User: The target is a SnoaL-like protein from Allonocardiopsis opalescens: MMSEFNEAAVHTAVRGWYAALDRHDDVGAVLPYVVDEGFEMHMPEGVFYGRTGFLEWYERVVNTFFDEEHTVERVDVSFLGEETAKVAVRVNWQARVWEPPEPVSSWLGFDARQTWTVVWQDDSVRVRRYVIEGLEAMPGSAPL

The starting binder is a nanobody: EVQLVESGGGLVQAGGSLRLSCVASGINLNLYIMAWYRQPPGNERDWVATIRIFRTRYADSVKGRFTVSRDNAKNTLYLQMNSLEPEDTATYYCWDVNNDIWGQGTLVTVSS

Co-folded model of the target and the binder:
Amino acid sequence: MMSEFNEAAVHTAVRGWYAALDRHDDVGAVLPYVVDEGFEMHMPEGVFYGRTGFLEWYERVVNTFFDEEHTVERVDVSFLGEETAKVAVRVNWQARVWEPPEPVSSWLGFDARQTWTVVWQDDSVRVRRYVIEGLEAMPGSAPL
Amino acid sequence: EVQLVESGGGLVQAGGSLRLSCVASGINLNLYIMAWYRQPPGNERDWVATIRIFRTRYADSVKGRFTVSRDNAKNTLYLQMNSLEPEDTATYYCWDVNNDIWGQGTLVTVSS
Repeated sequence: MMSEFNEAAVHTAVRGWYAALDRHDDVGAVLPYVVDEGFEMHMPEGVFYGRTGFLEWYERVVNTFFDEEHTVERVDVSFLGEETAKVAVRVNWQARVWEPPEPVSSWLGFDARQTWTVVWQDDSVRVRRYVIEGLEAMPGSAPL
Repeated sequence: EVQLVESGGGLVQAGGSLRLSCVASGINLNLYIMAWYRQPPGNERDWVATIRIFRTRYADSVKGRFTVSRDNAKNTLYLQMNSLEPEDTATYYCWDVNNDIWGQGTLVTVSS
């Protein structure tokens, strides 16, 4: 049975992506979730382009946040062709961060609305464009 | 390899101004939590300021006189120090909080 570009494959990639982020997997295990060329990541702090931008973003994440937990609440897939889909993601993100001069870490809790563009590449779903559309703080969350 | 190099320290009279620089290599410093600390002669390091992507915080003793900023093009963190007082005399360090890397420090001496 061959791998197929379908809704189930997209859902699997979405869950795998966040699970890898929560574990802080080695970057080599995370890179297969993104396209080899043309990657864009649109975050509140700016846009990260290509492999270099992804590596910079990931290094910041793994060195800044700990106890990360993503809870996927909704994934809506809209196919744009045989090998491309737009994916609307609703995900709750929680983490901790520490900054001087604080004696203890701060809790971060956010509800994120995201839009992905994914492509079928090398028999896998890969993210080409990753966009944070909105990020709403939960009550009690420290600021970003 | 991440490295931080401070510069811009020196001797200045009370009431004067000085701008310190912290040049980073091996990282894009504008994406990380960065801090300034100072160590007065014979004392422990004291927190001066912290900068995150969207906010900056200052020790009460420097609020209104010191300003932290970044220059993305030069990969440089700045500490602008105005209205300097003798108690500001210290070696000033920048700290990459995320990677736990310190610079070598730059000495600021404020004379009466």

How does it sit on the target?

Advisor: The structures and binding effects here are all computed, not measured, and may be mistaken. Numbering runs sequentially along each chain, without an antibody scheme.

The binder's framework residues Tyr37 and Trp47, with Thr50 of CDR2 and Trp95 and Val97 of CDR3, gather around Pro100 in a target loop. Binder Arg52 and Arg57 form salt bridges with the adjacent target Glu99. Along a target helix, CDR1 lies against Glu56, Glu59 and Arg60, while CDR3 reaches Asn63.

User: With that as the incumbent, what happens on changing binder valine 97 to methionine?

Advisor: Predicted binding is reduced. Both side chains rest against target Trp98 and Pro100, so the contacts alone don't explain it. The longer, more flexible methionine may fit this CDR3 position less neatly.

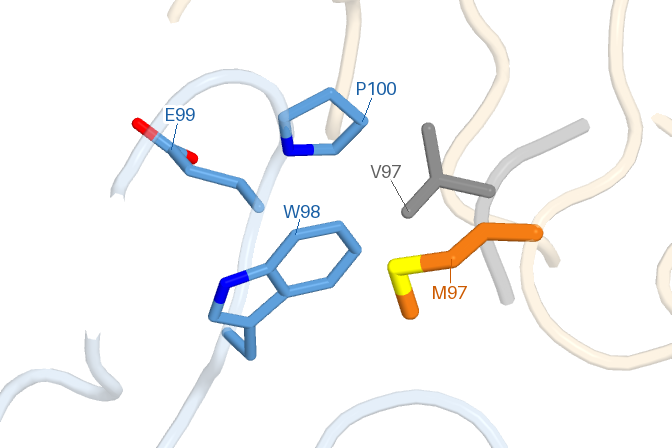
Valine 97 to methionine, with the old side chain gray, the new one orange, and target Trp98, Glu99 and Pro100 blue. Throughout, dashed lines are the polar contacts of just the one model drawn; the description keeps to bonds found in a majority of the models.

User: And valine 97 to phenylalanine?

Advisor: This is predicted to destabilize the complex greatly. The design has no reliable placement on the target, so its contacts are unknown. An aromatic ring may be too large for valine's spot beside target Trp98 and Pro100.

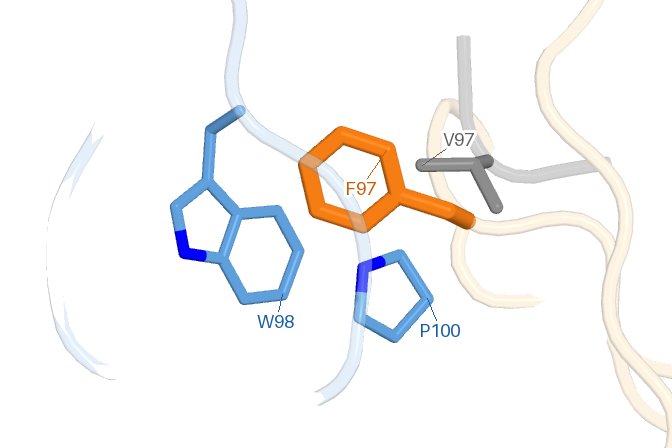
Valine 97 to phenylalanine, beside target Trp98 and Pro100.

User: What about alanine 35 to aspartate, in CDR1?

Advisor: Predicted binding is sharply reduced. Alanine only grazes target Pro100, and with aspartate no dependable complex emerges. Burying a negative charge beside a nonpolar proline ring is a plausible cost.

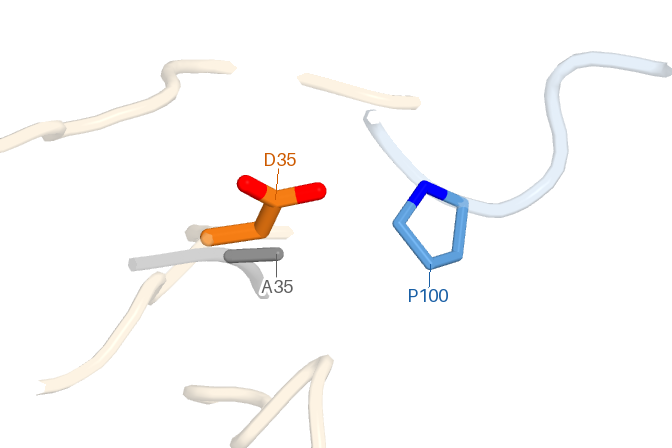
Alanine 35 to aspartate, near target Pro100.

User: How does isoleucine 53 to arginine fare?

Advisor: It is predicted to destabilize the complex severely. This CDR2 isoleucine lies against target Glu45 and Arg60, whereas the arginine design's position is uncertain. Arginine could pair with the glutamate in principle, but its length or repulsion from Arg60 may outweigh that.

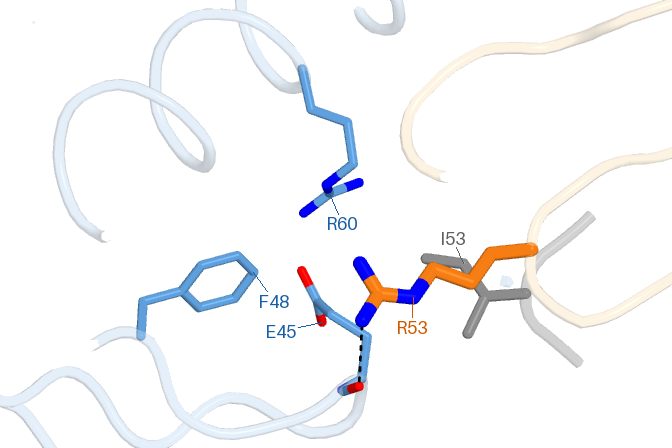
Isoleucine 53 to arginine, with target Glu45, Phe48 and Arg60.

User: What does valine 97 to serine do?

Advisor: Predicted binding is essentially unchanged, and the incumbent stays. Serine only brushes target Trp98 and Pro100, where valine sits snugly, and binder Thr50 loses its packing against target Glu99. The contacts don't show why these losses are tolerated.

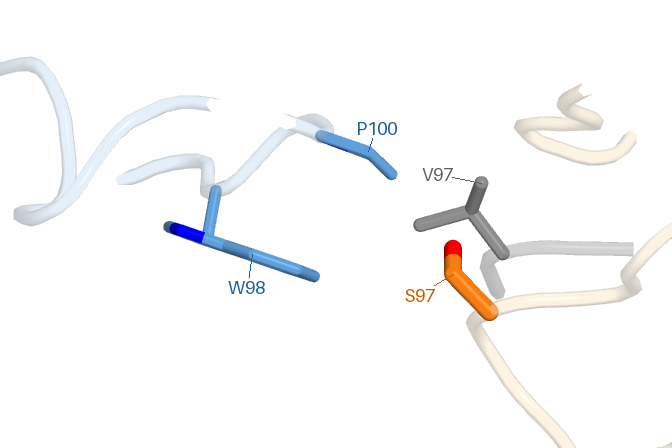
Valine 97 to serine, beside target Trp98 and Pro100.

User: And tryptophan 95 to tyrosine, also in CDR3?

Advisor: The change reduces predicted binding. Tryptophan presses against target Trp98 and Pro100, but tyrosine makes no lasting target contact. Binder Tyr37 and Thr50 also lose their packing against Pro100, suggesting that the large indole supports the surrounding cluster.

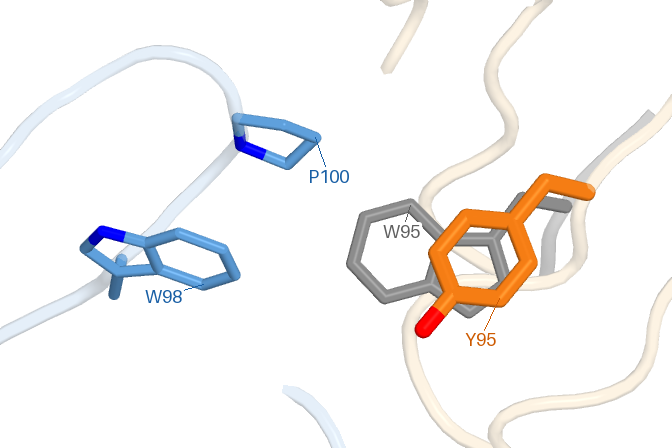
Tryptophan 95 to tyrosine, with target Trp98 and Pro100.

User: What about tryptophan 95 to phenylalanine?

Advisor: This too is predicted to destabilize the complex. Phenylalanine fails to keep tryptophan's contacts, and binder Tyr37 again loses target Pro100. Since phenylalanine has no hydroxyl, the smaller ring is the likely shared problem.

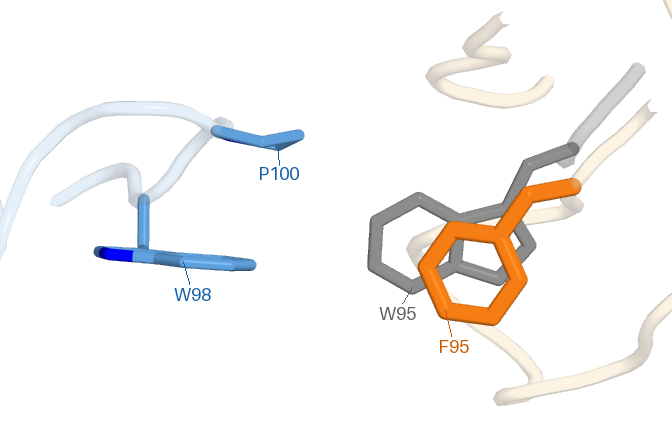
Tryptophan 95 to phenylalanine, with target Trp98 and Pro100.

User: In CDR1, what follows from isoleucine 33 to lysine?

Advisor: Predicted binding is greatly reduced. Isoleucine lightly touches the target's Thr64, Val97, Trp98 and Glu99, and the lysine design cannot be placed with confidence. Despite the nearby glutamate, a charge may be hard to accommodate here.

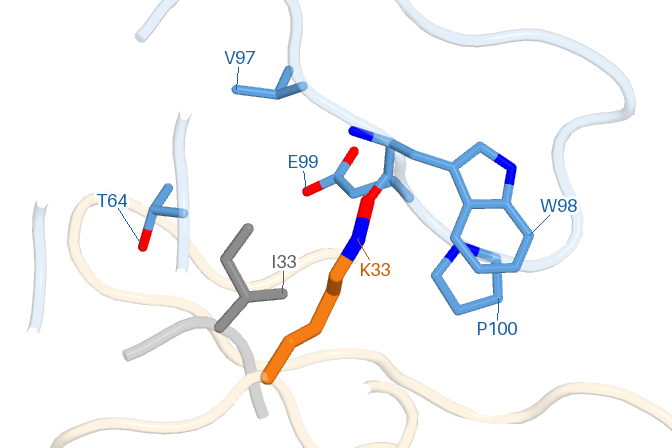
Isoleucine 33 to lysine, among target Thr64, Val97, Trp98, Glu99 and Pro100.

User: And isoleucine 33 to proline?

Advisor: It is predicted to destabilize the complex strongly, again leaving no trustworthy arrangement to inspect. Proline restricts the backbone and removes its amide hydrogen. Both results suggest that isoleucine helps shape the binding surface, despite its light target contacts.

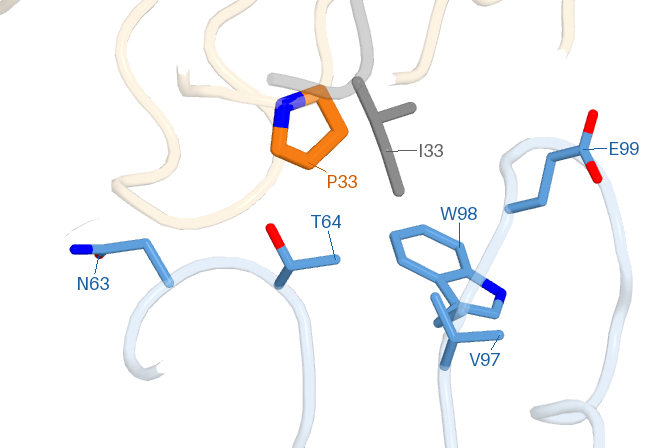
Isoleucine 33 to proline, among target Asn63, Thr64, Val97, Trp98 and Glu99.

User: What about leucine 31 to valine?

Advisor: Predicted binding is improved, and this design becomes the incumbent. Leucine in CDR1 contacts target Phe48, Glu56 and Arg60, while valine settles against Glu59 and Arg60. Binder Tyr32, Arg52 and Trp95 lose packing against target Glu59, Glu99 and Trp98, respectively. The gain may therefore reflect how a compact side chain seats against the helix, rather than more contact.

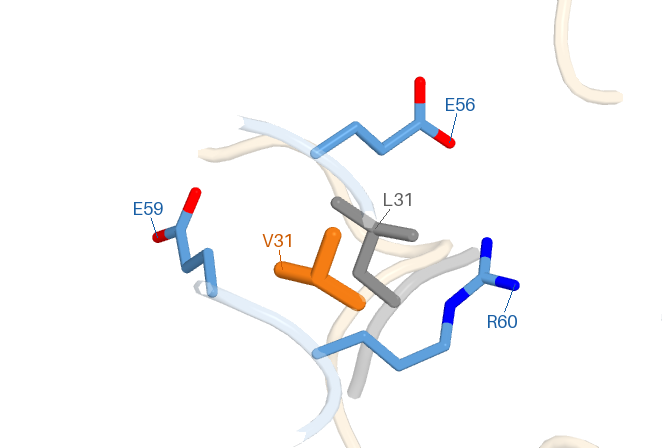
Leucine 31 to valine, with the old binder overlaid on the new pose, near target Glu56, Glu59 and Arg60.

User: From there, how does valine 31 to phenylalanine fare?

Advisor: It is predicted to destabilize the complex, so valine stays. The ring keeps target Glu59 and Arg60 and adds Glu56, while binder Arg52 and Trp95 regain their lost packing. As with leucine, the bulk may seat CDR1 less favorably.

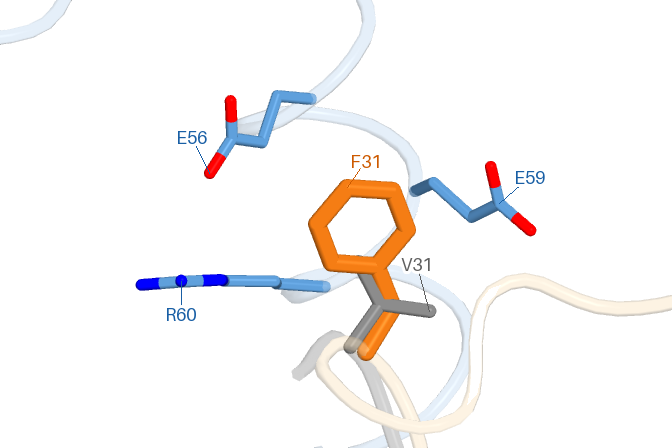
Valine 31 to phenylalanine, near target Glu56, Glu59 and Arg60.

User: And tyrosine 32 to valine?

Advisor: This is predicted to stabilize the complex greatly, and the incumbent now carries valine at both 31 and 32. Tyrosine hydrogen-bonds to target Glu59 and leans on Asn63, whereas valine just skims Asn63. However, the backbone of binder Val31 gains a hydrogen bond to Asn63. Removing the ring plausibly lets the CDR1 backbone engage the helix.

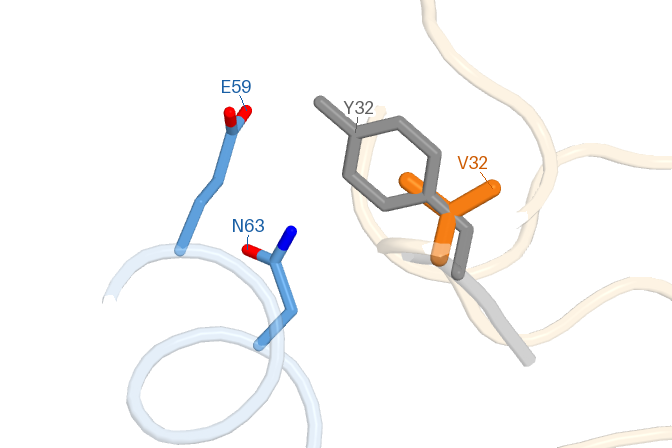
Tyrosine 32 to valine, beside target Glu59 and Asn63.

User: In CDR2, what does arginine 55 to tryptophan do?

Advisor: Predicted binding is much reduced. In the incumbent, arginine forms a salt bridge with target Glu99 and lies along Pro143 and Leu144. Tryptophan keeps only Pro143. Binder Arg52 gains a hydrogen bond to that proline's backbone but leaves target Val97. Losing the charge pair probably contributes.

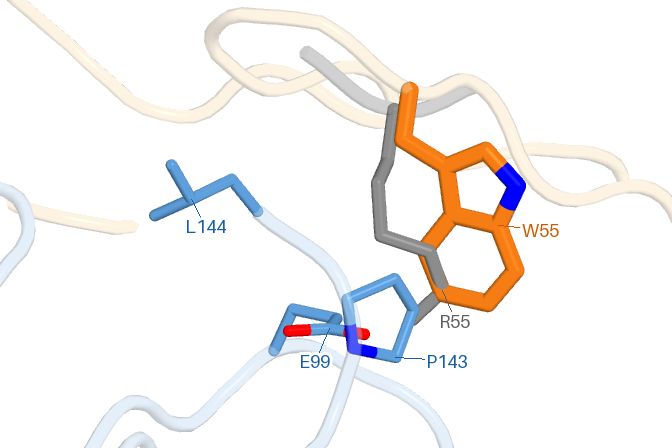
Arginine 55 to tryptophan, with target Glu99, Pro143 and Leu144.

User: What about arginine 52 to asparagine?

Advisor: It leaves predicted binding about the same, so the incumbent keeps arginine. A hydrogen bond to target Glu99 replaces the salt bridge, and contact with target Val97 goes. Binder Phe54 gains target Phe65, while binder Ile53 loses target Glu45 and binder Arg55 loses target Pro143 and Leu144. A neutral partner may suffice because other binder arginines also meet Glu99.

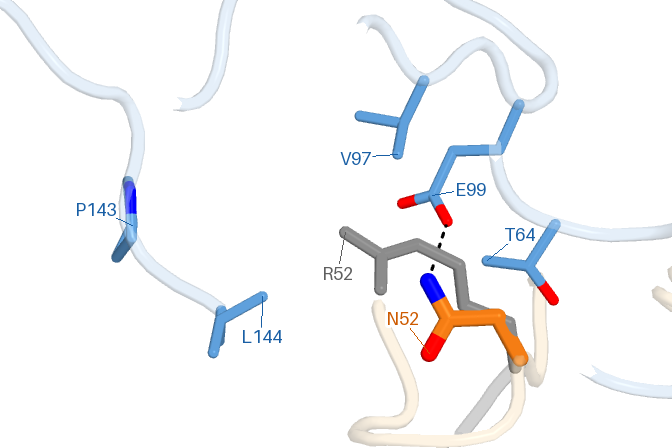
Arginine 52 to asparagine, among target Thr64, Val97, Glu99, Pro143 and Leu144.

User: How does phenylalanine 54 to lysine fare?

Advisor: Predicted binding is reduced. The CDR2 ring spans target Pro44, Glu45 and Leu144, while lysine retains only Glu45, without a salt bridge. Binder Ile53 picks up target Phe65, but that apparently cannot replace the ring's nonpolar packing.

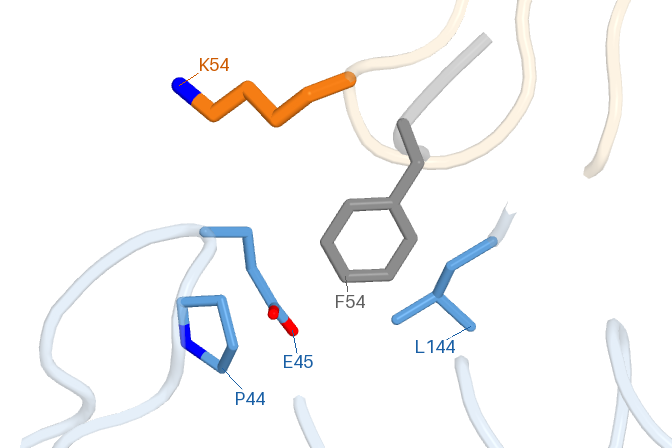
Phenylalanine 54 to lysine, with target Pro44, Glu45 and Leu144.

User: And binder valine 97 to alanine?

Advisor: The change is predicted to destabilize the complex. Alanine loses target Trp98 and scarcely reaches Pro100, which binder Tyr37 also lets go. Binder Arg52 and Arg55 gain packing against target Glu99, and binder Trp95 against target Trp98. A looser fit around Pro100 may matter, but size alone is no explanation, since serine is tolerated in the starting design.

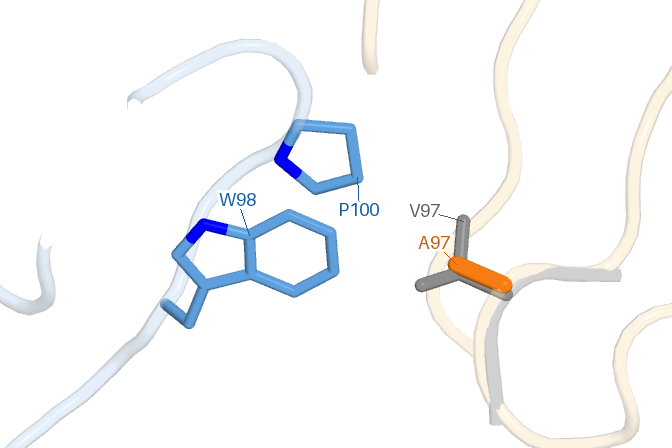
Valine 97 to alanine, beside target Trp98 and Pro100.

User: What follows from valine 32 to proline?

Advisor: Predicted binding is sharply reduced. Valine's light touch on target Asn63 disappears, and binder Val31 loses its backbone hydrogen bond to Asn63 and its packing against target Glu56 and Glu59. New contacts from binder Arg52 and Trp95 don't compensate. Proline probably distorts CDR1 where it meets the helix.

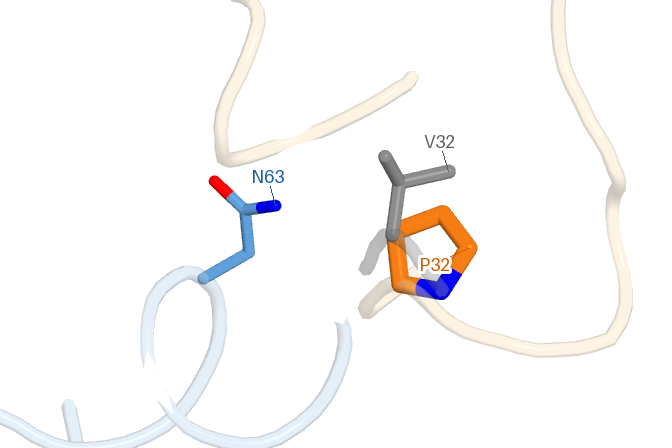
Valine 32 to proline, near target Asn63.

User: What about asparagine 98 to phenylalanine, in CDR3?

Advisor: It is predicted to destabilize the complex greatly. Both residues touch target Asn63, but only asparagine can hydrogen-bond to its backbone. Binder Val31 also loses its bond to Asn63, and binder Arg52 and Arg55 lose target Val97 and Leu144, respectively, though binder Trp95 regains target Trp98. The asparagine seems to help align the wider interface.

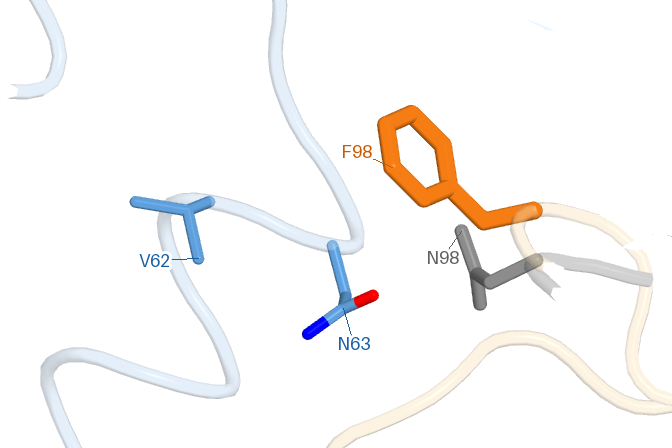
Asparagine 98 to phenylalanine, near target Val62 and Asn63.

User: Which design is best overall?

Advisor: The incumbent carrying leucine 31 to valine and tyrosine 32 to valine. Its predicted binding is greatly improved over the start, and its interface is modelled with confidence.

Its sequence is: EVQLVESGGGLVQAGGSLRLSCVASGINLNVVIMAWYRQPPGNERDWVATIRIFRTRYADSVKGRFTVSRDNAKNTLYLQMNSLEPEDTATYYCWDVNNDIWGQGTLVTVSS

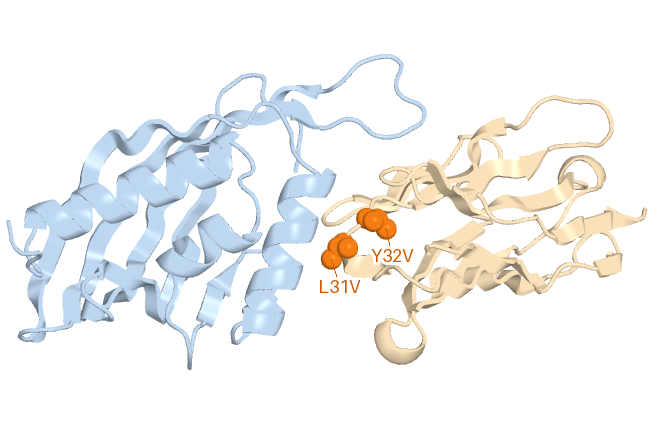
The whole final complex, with the target pale blue, the binder pale orange, and the side chains that differ from the start as orange spheres.

User: What does this target want from a binder?

Advisor: Along the target helix, the predictions favor compact valines at binder positions 31 and 32, with hydrogen bonds to target Asn63 from the binder's Val31 backbone and Asn98. Around target Pro100, they favor a largely nonpolar cradle of binder Tyr37, Trp47, Thr50, Trp95 and Val97, with a full indole at 95 and valine, or possibly serine, at 97.

In CDR2, they favor nonpolar Ile53 and Phe54 near target Glu45, and positive or polar partners for target Glu99. Binder Arg55 looks important, position 52 accepts asparagine, and the untested Arg57 bridges to target Glu99 and Glu102.

On the binder, they disfavor bulk at 31, 32 or 97, alanine at 97, smaller rings at 95, and proline at 32 or 33. They also argue against the charges tried at 33, 35, 53 and 54, and against trading the polar bonds of Arg55 or Asn98 for aromatic rings.